The binder covers a surface of a clan AA aspartic protease from a Deltaproteobacteria bacterium, made up of an exposed β-strand and the loops and short strands beside it.

Target sequence: MASVPFRSDDGLIRVPVQIWGVGLASSPLSFVVDTGTPRTLVDVEVARRLGFLPERATRQSRVVTAVGAERGYVVTTPRIRALGWDRDEFEIACHLLGATARVDGLLGGDFFEGMVLTINYAAGAVDLSPPPPVAHHG

Starting minibinder, 63 residues: MRRRIILRVLFPGFTVEFYEGETVEEFLERLVRKARESQGKVRSELRKYRRFFRRLFGRLLRR

The predicted pose of the binder on its target:
């Protein structure tokens, strides 16, 4: 249903994401799909614009990248929406994403939990859907 | 029976699934095998796809 086009020659899968901050939802943000990271990350400047300040963090966050450990903080958004799916009261980690400065965040494994990500090279699209039902034994 | 698909990749002529609990290297081995069996243009682009999926799964390895 909520199929998102992508270009394989980009090397990244970019999808629009909305995050509810203090008061209002964001304009559509650009996130990279990153199934290799367990937690969804938001660029710290984007988080600050949404009212997610480090003083209101529920806990600290640490991410290990190719260049070393990056420190940040965790906040809870009332809602995050991507690929046609919502997650309510969802934790996001706020980090400086300087190495990928052209994106607002990374959509991680926690967002995809319980779902199937489909990359369709024949159609040039990506989508997220529930897993198929458990097959009958007969 | 309890192998849960977490990623499905559709190419012209074949599909490759990534299952919960497997490594990216296991997935890539299956991709390579299916691409070689299909004898389509995916076979000639295997370096590109191996690089792409390693990037997709390995950018921020773990916390």
């Amino acid at each position: 249903m909520a199929s998102v086009p992508f270009r394989s020659d980009d090397g990244l899968i970019r999808v629009p994401v909305q995050i509810w901050g203090v008061g209002l939802a964001s304009s559509p943000l650009s996130f990279v799909v990153d199934t290799g990271t367990p937690r969804t990350l938001v660029d710290v400047e984007v988080a600050r614009r949404l009212g997610f300040l480090p003083e209101r963090a529920t806990r600290q966050s640490r991410v290990v990248t190719a260049v070393g450990a990056e420190r940040g903080y965790v906040v809870t958004t009332p809602r995050i929406r991507a690929l046609g799916w919502d997650r309510d009261e969802f934790e996001i980690a706020c980090h400086l994403l300087g190495a990928t400065a052209r994106v607002d965040g990374l959509l991680g494994g926690d967002f995809f939990e319980g779902m199937v990500l489909t990359i369709n090279y024949a159609a040039g699209a990506v989508d997220l859907s529930p897993p198929p039902p458990v097959a009958h034994h007969g | 029976m309890r192998r849960r698909i977490i990623l499905r990749v559709l190419f012209p002529g074949f599909t490759v699934e990534f299952y919960e609990g497997e490594t990216v290297e296991e997935f890539l081995e299956r991709l390579v095998r299916k691409a070689r069996e299909s004898q389509g243009k995916v076979r000639s682009e295997l370096r590109k796809y191996r690089r792409f999926f390693r990037r997709l799964f390995g950018r921020l390895l773990r916390r």

In the starting design, binder strand 1 pairs with that strand through backbone hydrogen bonds from I6, R8 and L10 to target L117, I119 and Y121. Binder helix 2 sets Y49 against target Y121, F52 against target G11 and I13, L56 against target V33, and F57 against target T35. All structures and binding changes described here are computed predictions, not measurements.

## R59F

In the R59F variant, the bond with the target is predicted to be about as strong as in the starting design. Binder R59, in the loop after helix 2, has no stable partner, and the phenylalanine only grazes target D34. The replacement is not kept.

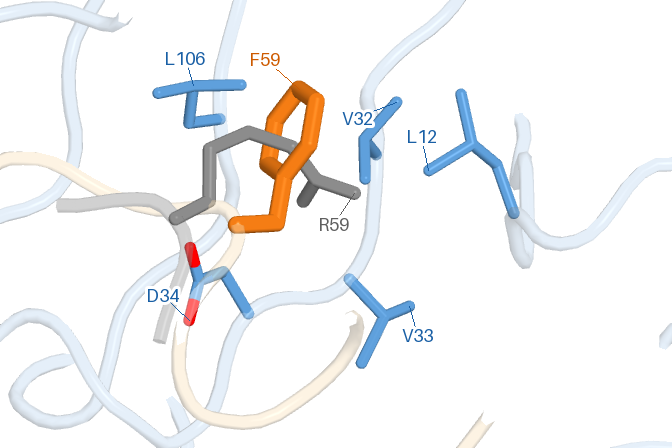
R59F near target V32, D34 and L106, with the old side chain in gray, the new one in orange and target residues in blue. Dashes in these pictures mark polar contacts in a single prediction; some don't hold up in repeat predictions, and the text doesn't count them.

## V9L

V9L in the binder produces looser predicted binding than the starting design. On strand 1, valine rests against target Y121, while the longer leucine also reaches target I119. The added contact does not explain the decline, which may reflect the greater strand preference of β-branched valine. V9 stays.

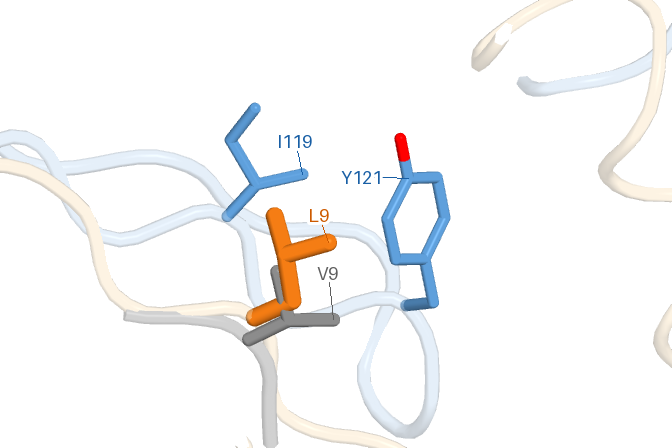
V9L beside target I119 and Y121.

## R8S and R62H

When R8S and R62H are introduced together, modelled binding declines sharply. Binder R8 had bonded to the target strand and leaned on target T118, while binder R62 only brushed target V64. The variant cannot be placed reliably on the target, and the two effects cannot be separated here. Both replacements are dropped.

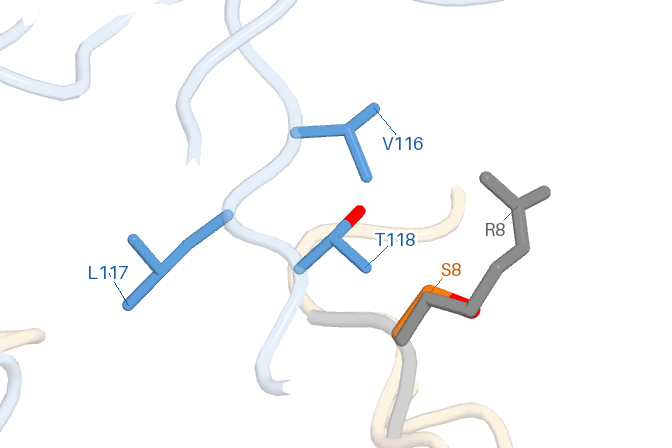
R8S laid onto the earlier design's pose, with target V116, L117 and T118.

## M1Y and R8L

M1Y and R8L are predicted to render the binder far less potent at binding the target. No dependable binding arrangement emerges. Binder M1 had no lasting contact, so losing R8 from the paired strand is the likelier cause, though this variant does not isolate it. Neither is kept.

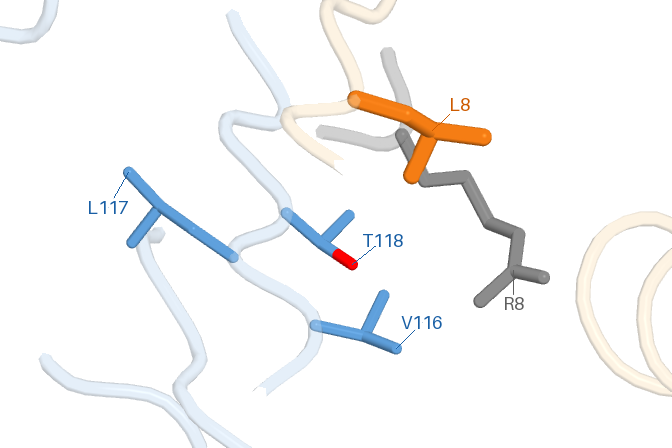
R8L with target V116, L117 and T118.

## L7V

The L7V variant is expected to leave this binder better able to bind the target. Like leucine, valine sits against target L117 and I119, and its compact, β-branched shape may suit the paired strand better. Elsewhere, binder V9 gains contact with target I119, binder R59 with target P38, and binder L60 with target V32, while binder R8 leaves target T118. L7V is carried forward.

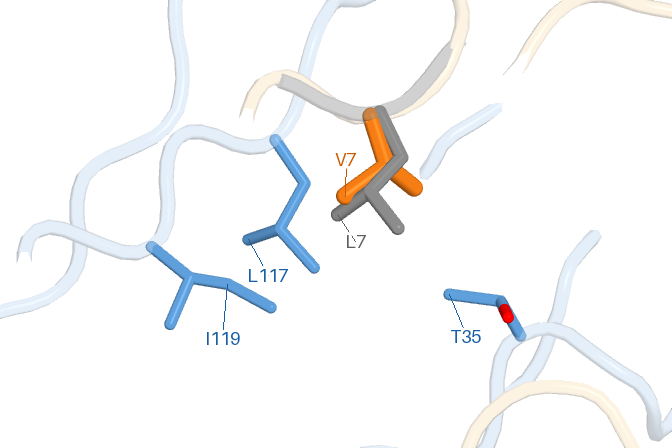
L7V among target T35, L117 and I119.

## Q39G and R59F

With Q39G and R59F, the computed bond with the target is weaker than in the best design so far. Binder position 39, in a loop, has no stable contact either way. At binder position 59, arginine now lies against target P38, whereas phenylalanine meets target G36, and binder L56 loses its backbone hydrogen bond with target T35. Either this rearrangement or glycine's flexibility could be responsible, and both replacements are dropped.

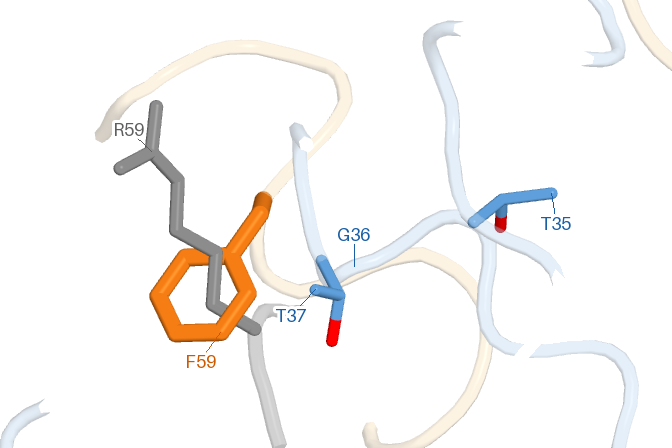
R59F near target T35, G36 and T37, with the old binder laid onto the new pose.

## F57I

Compared with the best design so far, F57I produces looser predicted binding. Binder F57, on helix 2, lightly touches target T35 and G36, and isoleucine holds neither. Binder V7 also loses contact with target L117, and binder V9 with target I119, suggesting that the ring helps seat the strand. F57 stays.

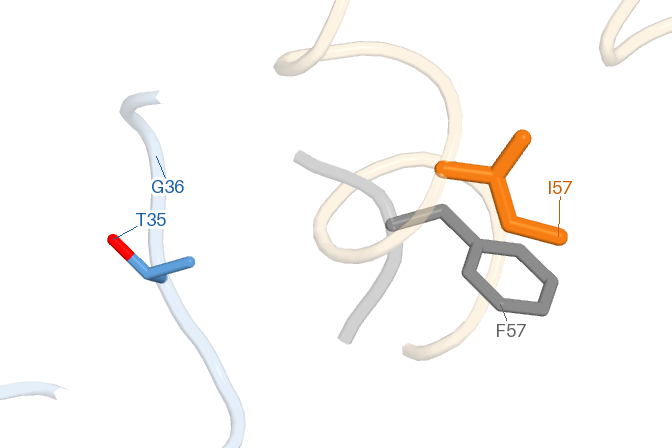
F57I beside target T35 and G36.

## Y49E

When Y49E is introduced, predicted binding falls steeply. Binder Y49, on helix 2, lies against target Y121, and the glutamate variant has no reliable placement. A charged carboxylate is probably a poor substitute for a broad ring beside this aromatic residue. Y49 is retained.

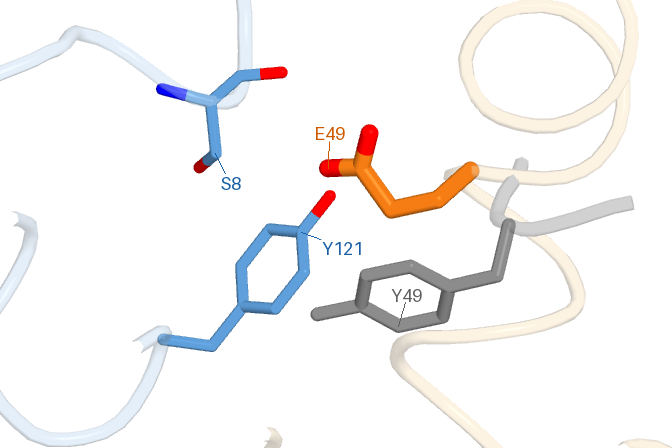
Y49E laid onto the earlier design's pose, with target S8 and Y121.

## V7P

V7P renders the binder far less potent in its predicted binding. Valine had nestled against target L117 and I119, and with proline no trustworthy complex is found. Proline lacks a backbone NH and constrains the chain, so it probably distorts the strand where it pairs with the target. V7 stays.

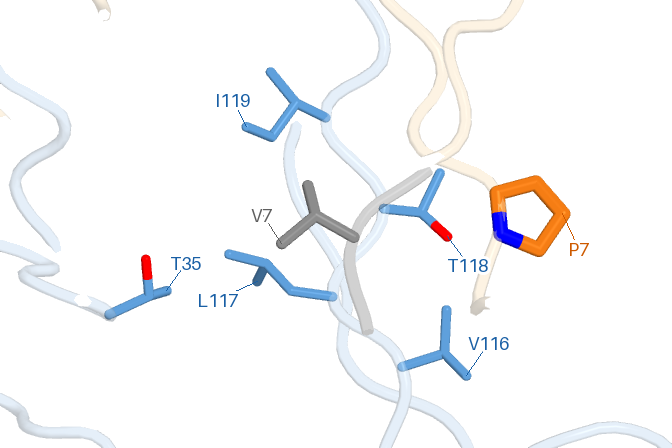
V7P laid onto the earlier design's pose, with target T35 and V116 to I119.

## R50E and R59F

The variant with R50E and R59F is expected to be less able to bind the target. Binder position 50, on helix 2, has no lasting contact with either charge. Binder F59 spreads beyond arginine's partner, target P38, to target G36, T37, G108 and G109, but the backbone bond between binder L56 and target T35 is again lost. The ring may unsettle its neighbours, although the charge reversal could also contribute. Neither is kept.

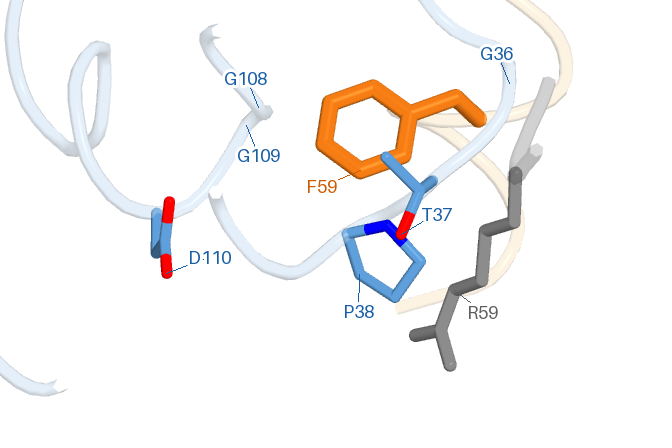
R59F near target G36 to P38 and G108 to D110, with the old binder laid onto the new pose.

## Y49K

In the Y49K variant, the modelled bond with the target is much weaker than in the best design so far. Lysine gives up tyrosine's contact with target Y121, and binder R55, R59 and L60 come away from target L12, P38 and V32, respectively. Since both charges fare badly here, the aromatic ring is probably what matters. Y49 stays.

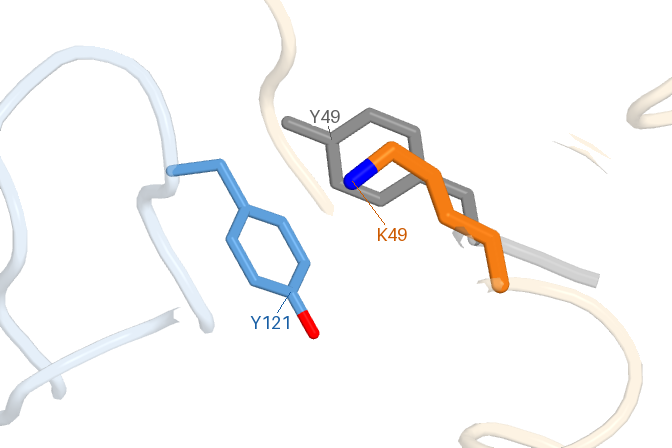
Y49K beside target Y121.

## R8S

R8S alone produces far looser predicted binding than the best design so far. Binder R8 lies along target V116 and forms backbone hydrogen bonds with target L117 and I119, whereas the serine variant cannot be positioned with confidence. Serine could in principle make the same backbone bonds, so arginine's long, charged side chain appears to matter, consistent with both earlier variants that removed it. R8 is retained.

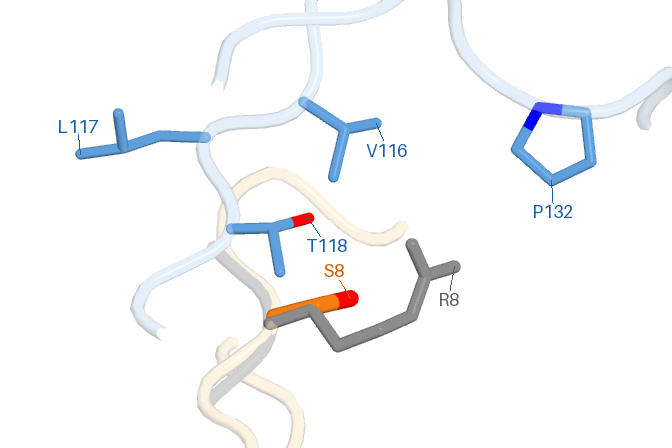
R8S laid onto the earlier design's pose, with target V116 to T118 and P132.

## L10I and R63Q

When L10I and R63Q are introduced, predicted binding improves. Isoleucine preserves leucine's contacts with target T118 and N120 and its backbone bonds with target I119 and Y121. At the binder's C-terminus, R63 had no stable partner, but Q63 settles against target T37, R39, L41 and V63 and hydrogen-bonds to the backbone of target R39.

A neutral amide may approach that target arginine more easily, and β-branching may favor the strand, but neither replacement is tested alone. Both are carried forward with L7V.

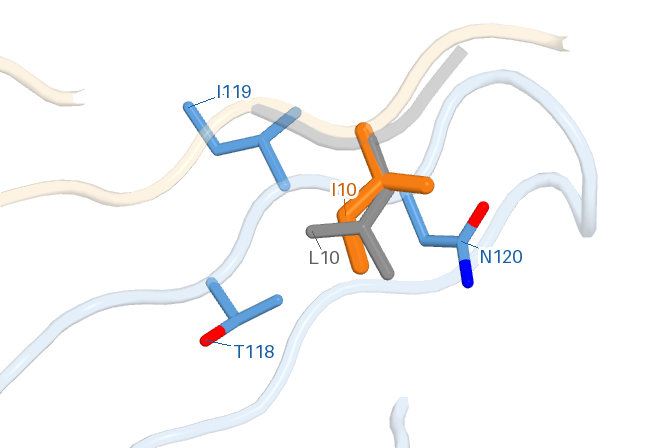
L10I with target T118, I119 and N120.

## M1R

M1R is predicted to render the binder neither more nor less potent than the best design so far. Neither methionine nor arginine makes a lasting target contact from the binder's N-terminus, which fits the unchanged result. The replacement is not kept.

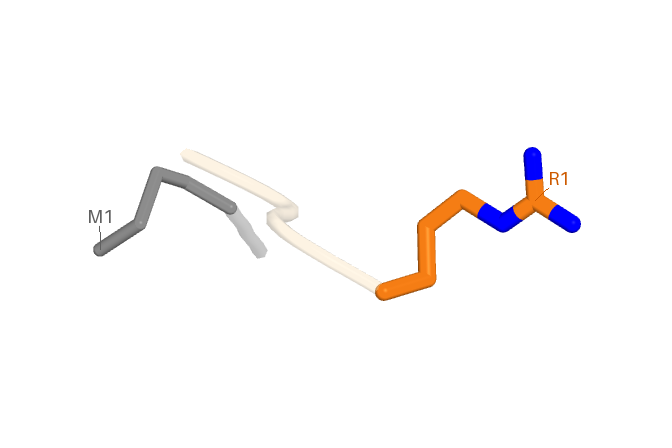
M1R with the old binder laid onto the new pose and no target residue close enough to draw.

## I5A

The I5A variant is expected to leave the binder about as able to bind the target. Binder I5, just before strand 1, skims target M115 and V116, and alanine still skims V116. The larger side chain seems to add little at this edge. I5A is not carried forward.

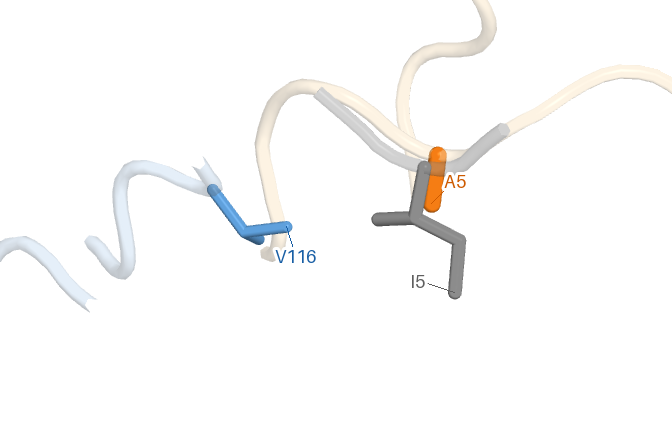
I5A beside target V116.

## F57Y

In the F57Y variant, the predicted bond with the target is much weaker than in the best design so far. Tyrosine loses phenylalanine's light contact with target T35 and G36, binder L56 leaves target V33, and binder R55 loses its hydrogen bond to target D10. Together with F57I, this suggests a snug, nonpolar space that accepts neither a different shape nor an added hydroxyl. F57 stays.

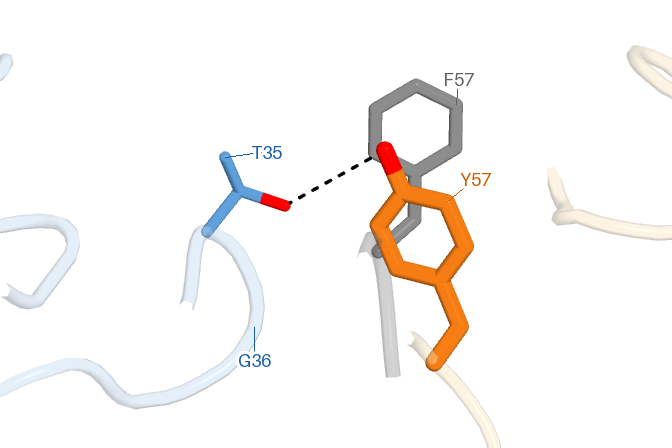
F57Y with target T35 and G36.

## R2W

R2W produces roughly equivalent computed binding. Near the binder's N-terminus, arginine grazes target H136, while tryptophan rests on target V134. This peripheral hydrophobic contact brings no evident net gain, and the replacement is not kept.

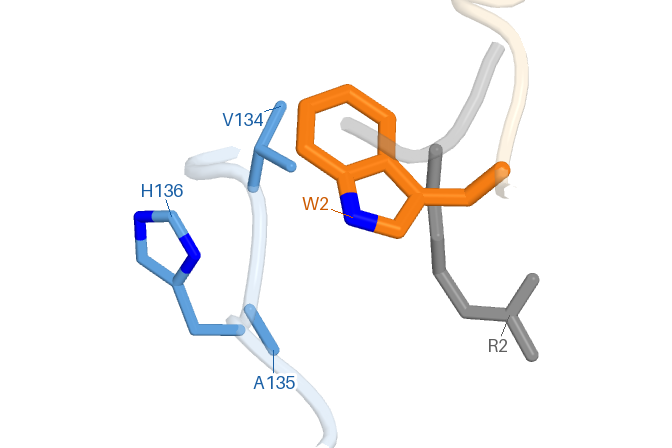
R2W near target V134, A135 and H136.

## R55S

When R55S is introduced into the best design so far, modelled binding declines. From helix 2, binder R55 hydrogen-bonds to the backbone of target D10 and lies against target L12. Serine only brushes target G36, and the binder shifts, with its L56 losing hold of target V33 and T35. Arginine's reach probably helps position the helix, and R55 stays.

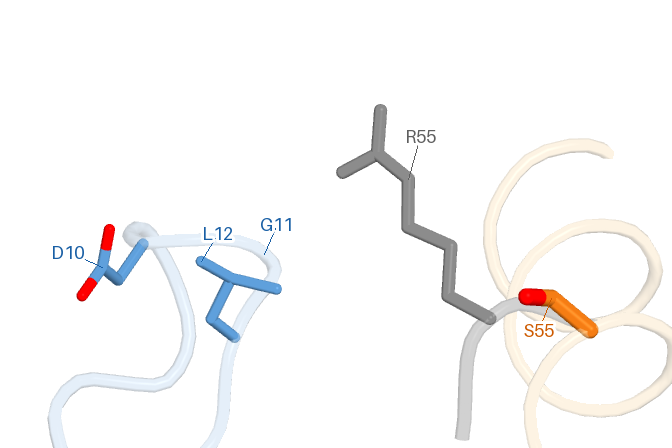
R55S beside target D10, G11 and L12.

## L60N

L60N leaves the binder's predicted potency about the same. Binder L60, in the C-terminal loop, contacts target V32, D34 and L106, and its backbone hydrogen-bonds to that aspartate. Asparagine gives up the hydrophobic contacts but forms a hydrogen bond to target D34, which may be enough at this partly polar patch. The replacement is not kept.

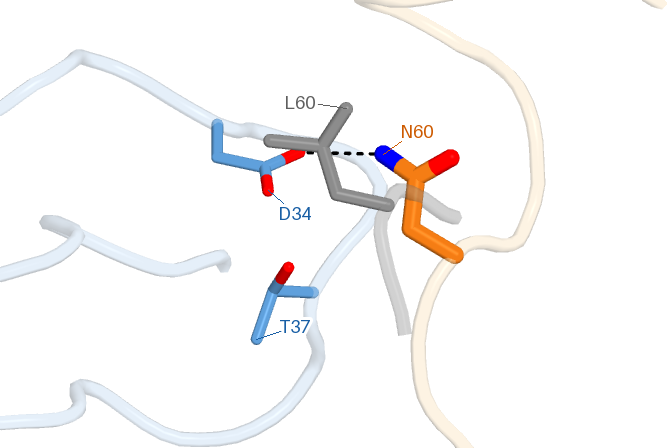
L60N near target D34 and T37, with the old binder laid onto the new pose.

## The final design

The best design overall carries L7V, L10I and R63Q. It is predicted to bind far better than the starting design, and its interface is modelled with confidence.

Final sequence: MRRRIIVRVIFPGFTVEFYEGETVEEFLERLVRKARESQGKVRSELRKYRRFFRRLFGRLLRQ

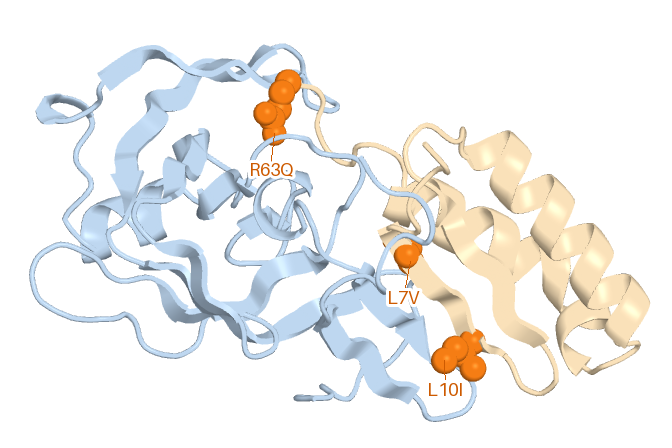
The whole final complex, with the target in pale blue, the binder in pale orange and side chains that differ from the start as orange spheres.

## What this target wants from a binder

The predictions favor a binder strand whose positions 6, 8 and 10 pair with the backbone of target L117, I119 and Y121. Along it they prefer valine to leucine at 7 and 9, and depend heavily on arginine at 8. Isoleucine at binder position 10 is favored together with glutamine at 63, which reaches the patch around target R39, though their separate contributions are unknown.

On binder helix 2, they favor an aromatic Y49 against target Y121, a long R55 reaching target D10 and L12, and phenylalanine at 57, despite its light contact with the target. Binder positions 1, 2, 5 and 60 tolerate the replacements tried. Phenylalanine at binder position 59 brings no predicted gain in any variant, even where it touches more of the target.

The changes to avoid, according to the predictions, are proline in the binder's paired strand, loss of its R8, a charged residue at 49, a short side chain at 55, and isoleucine or tyrosine at 57.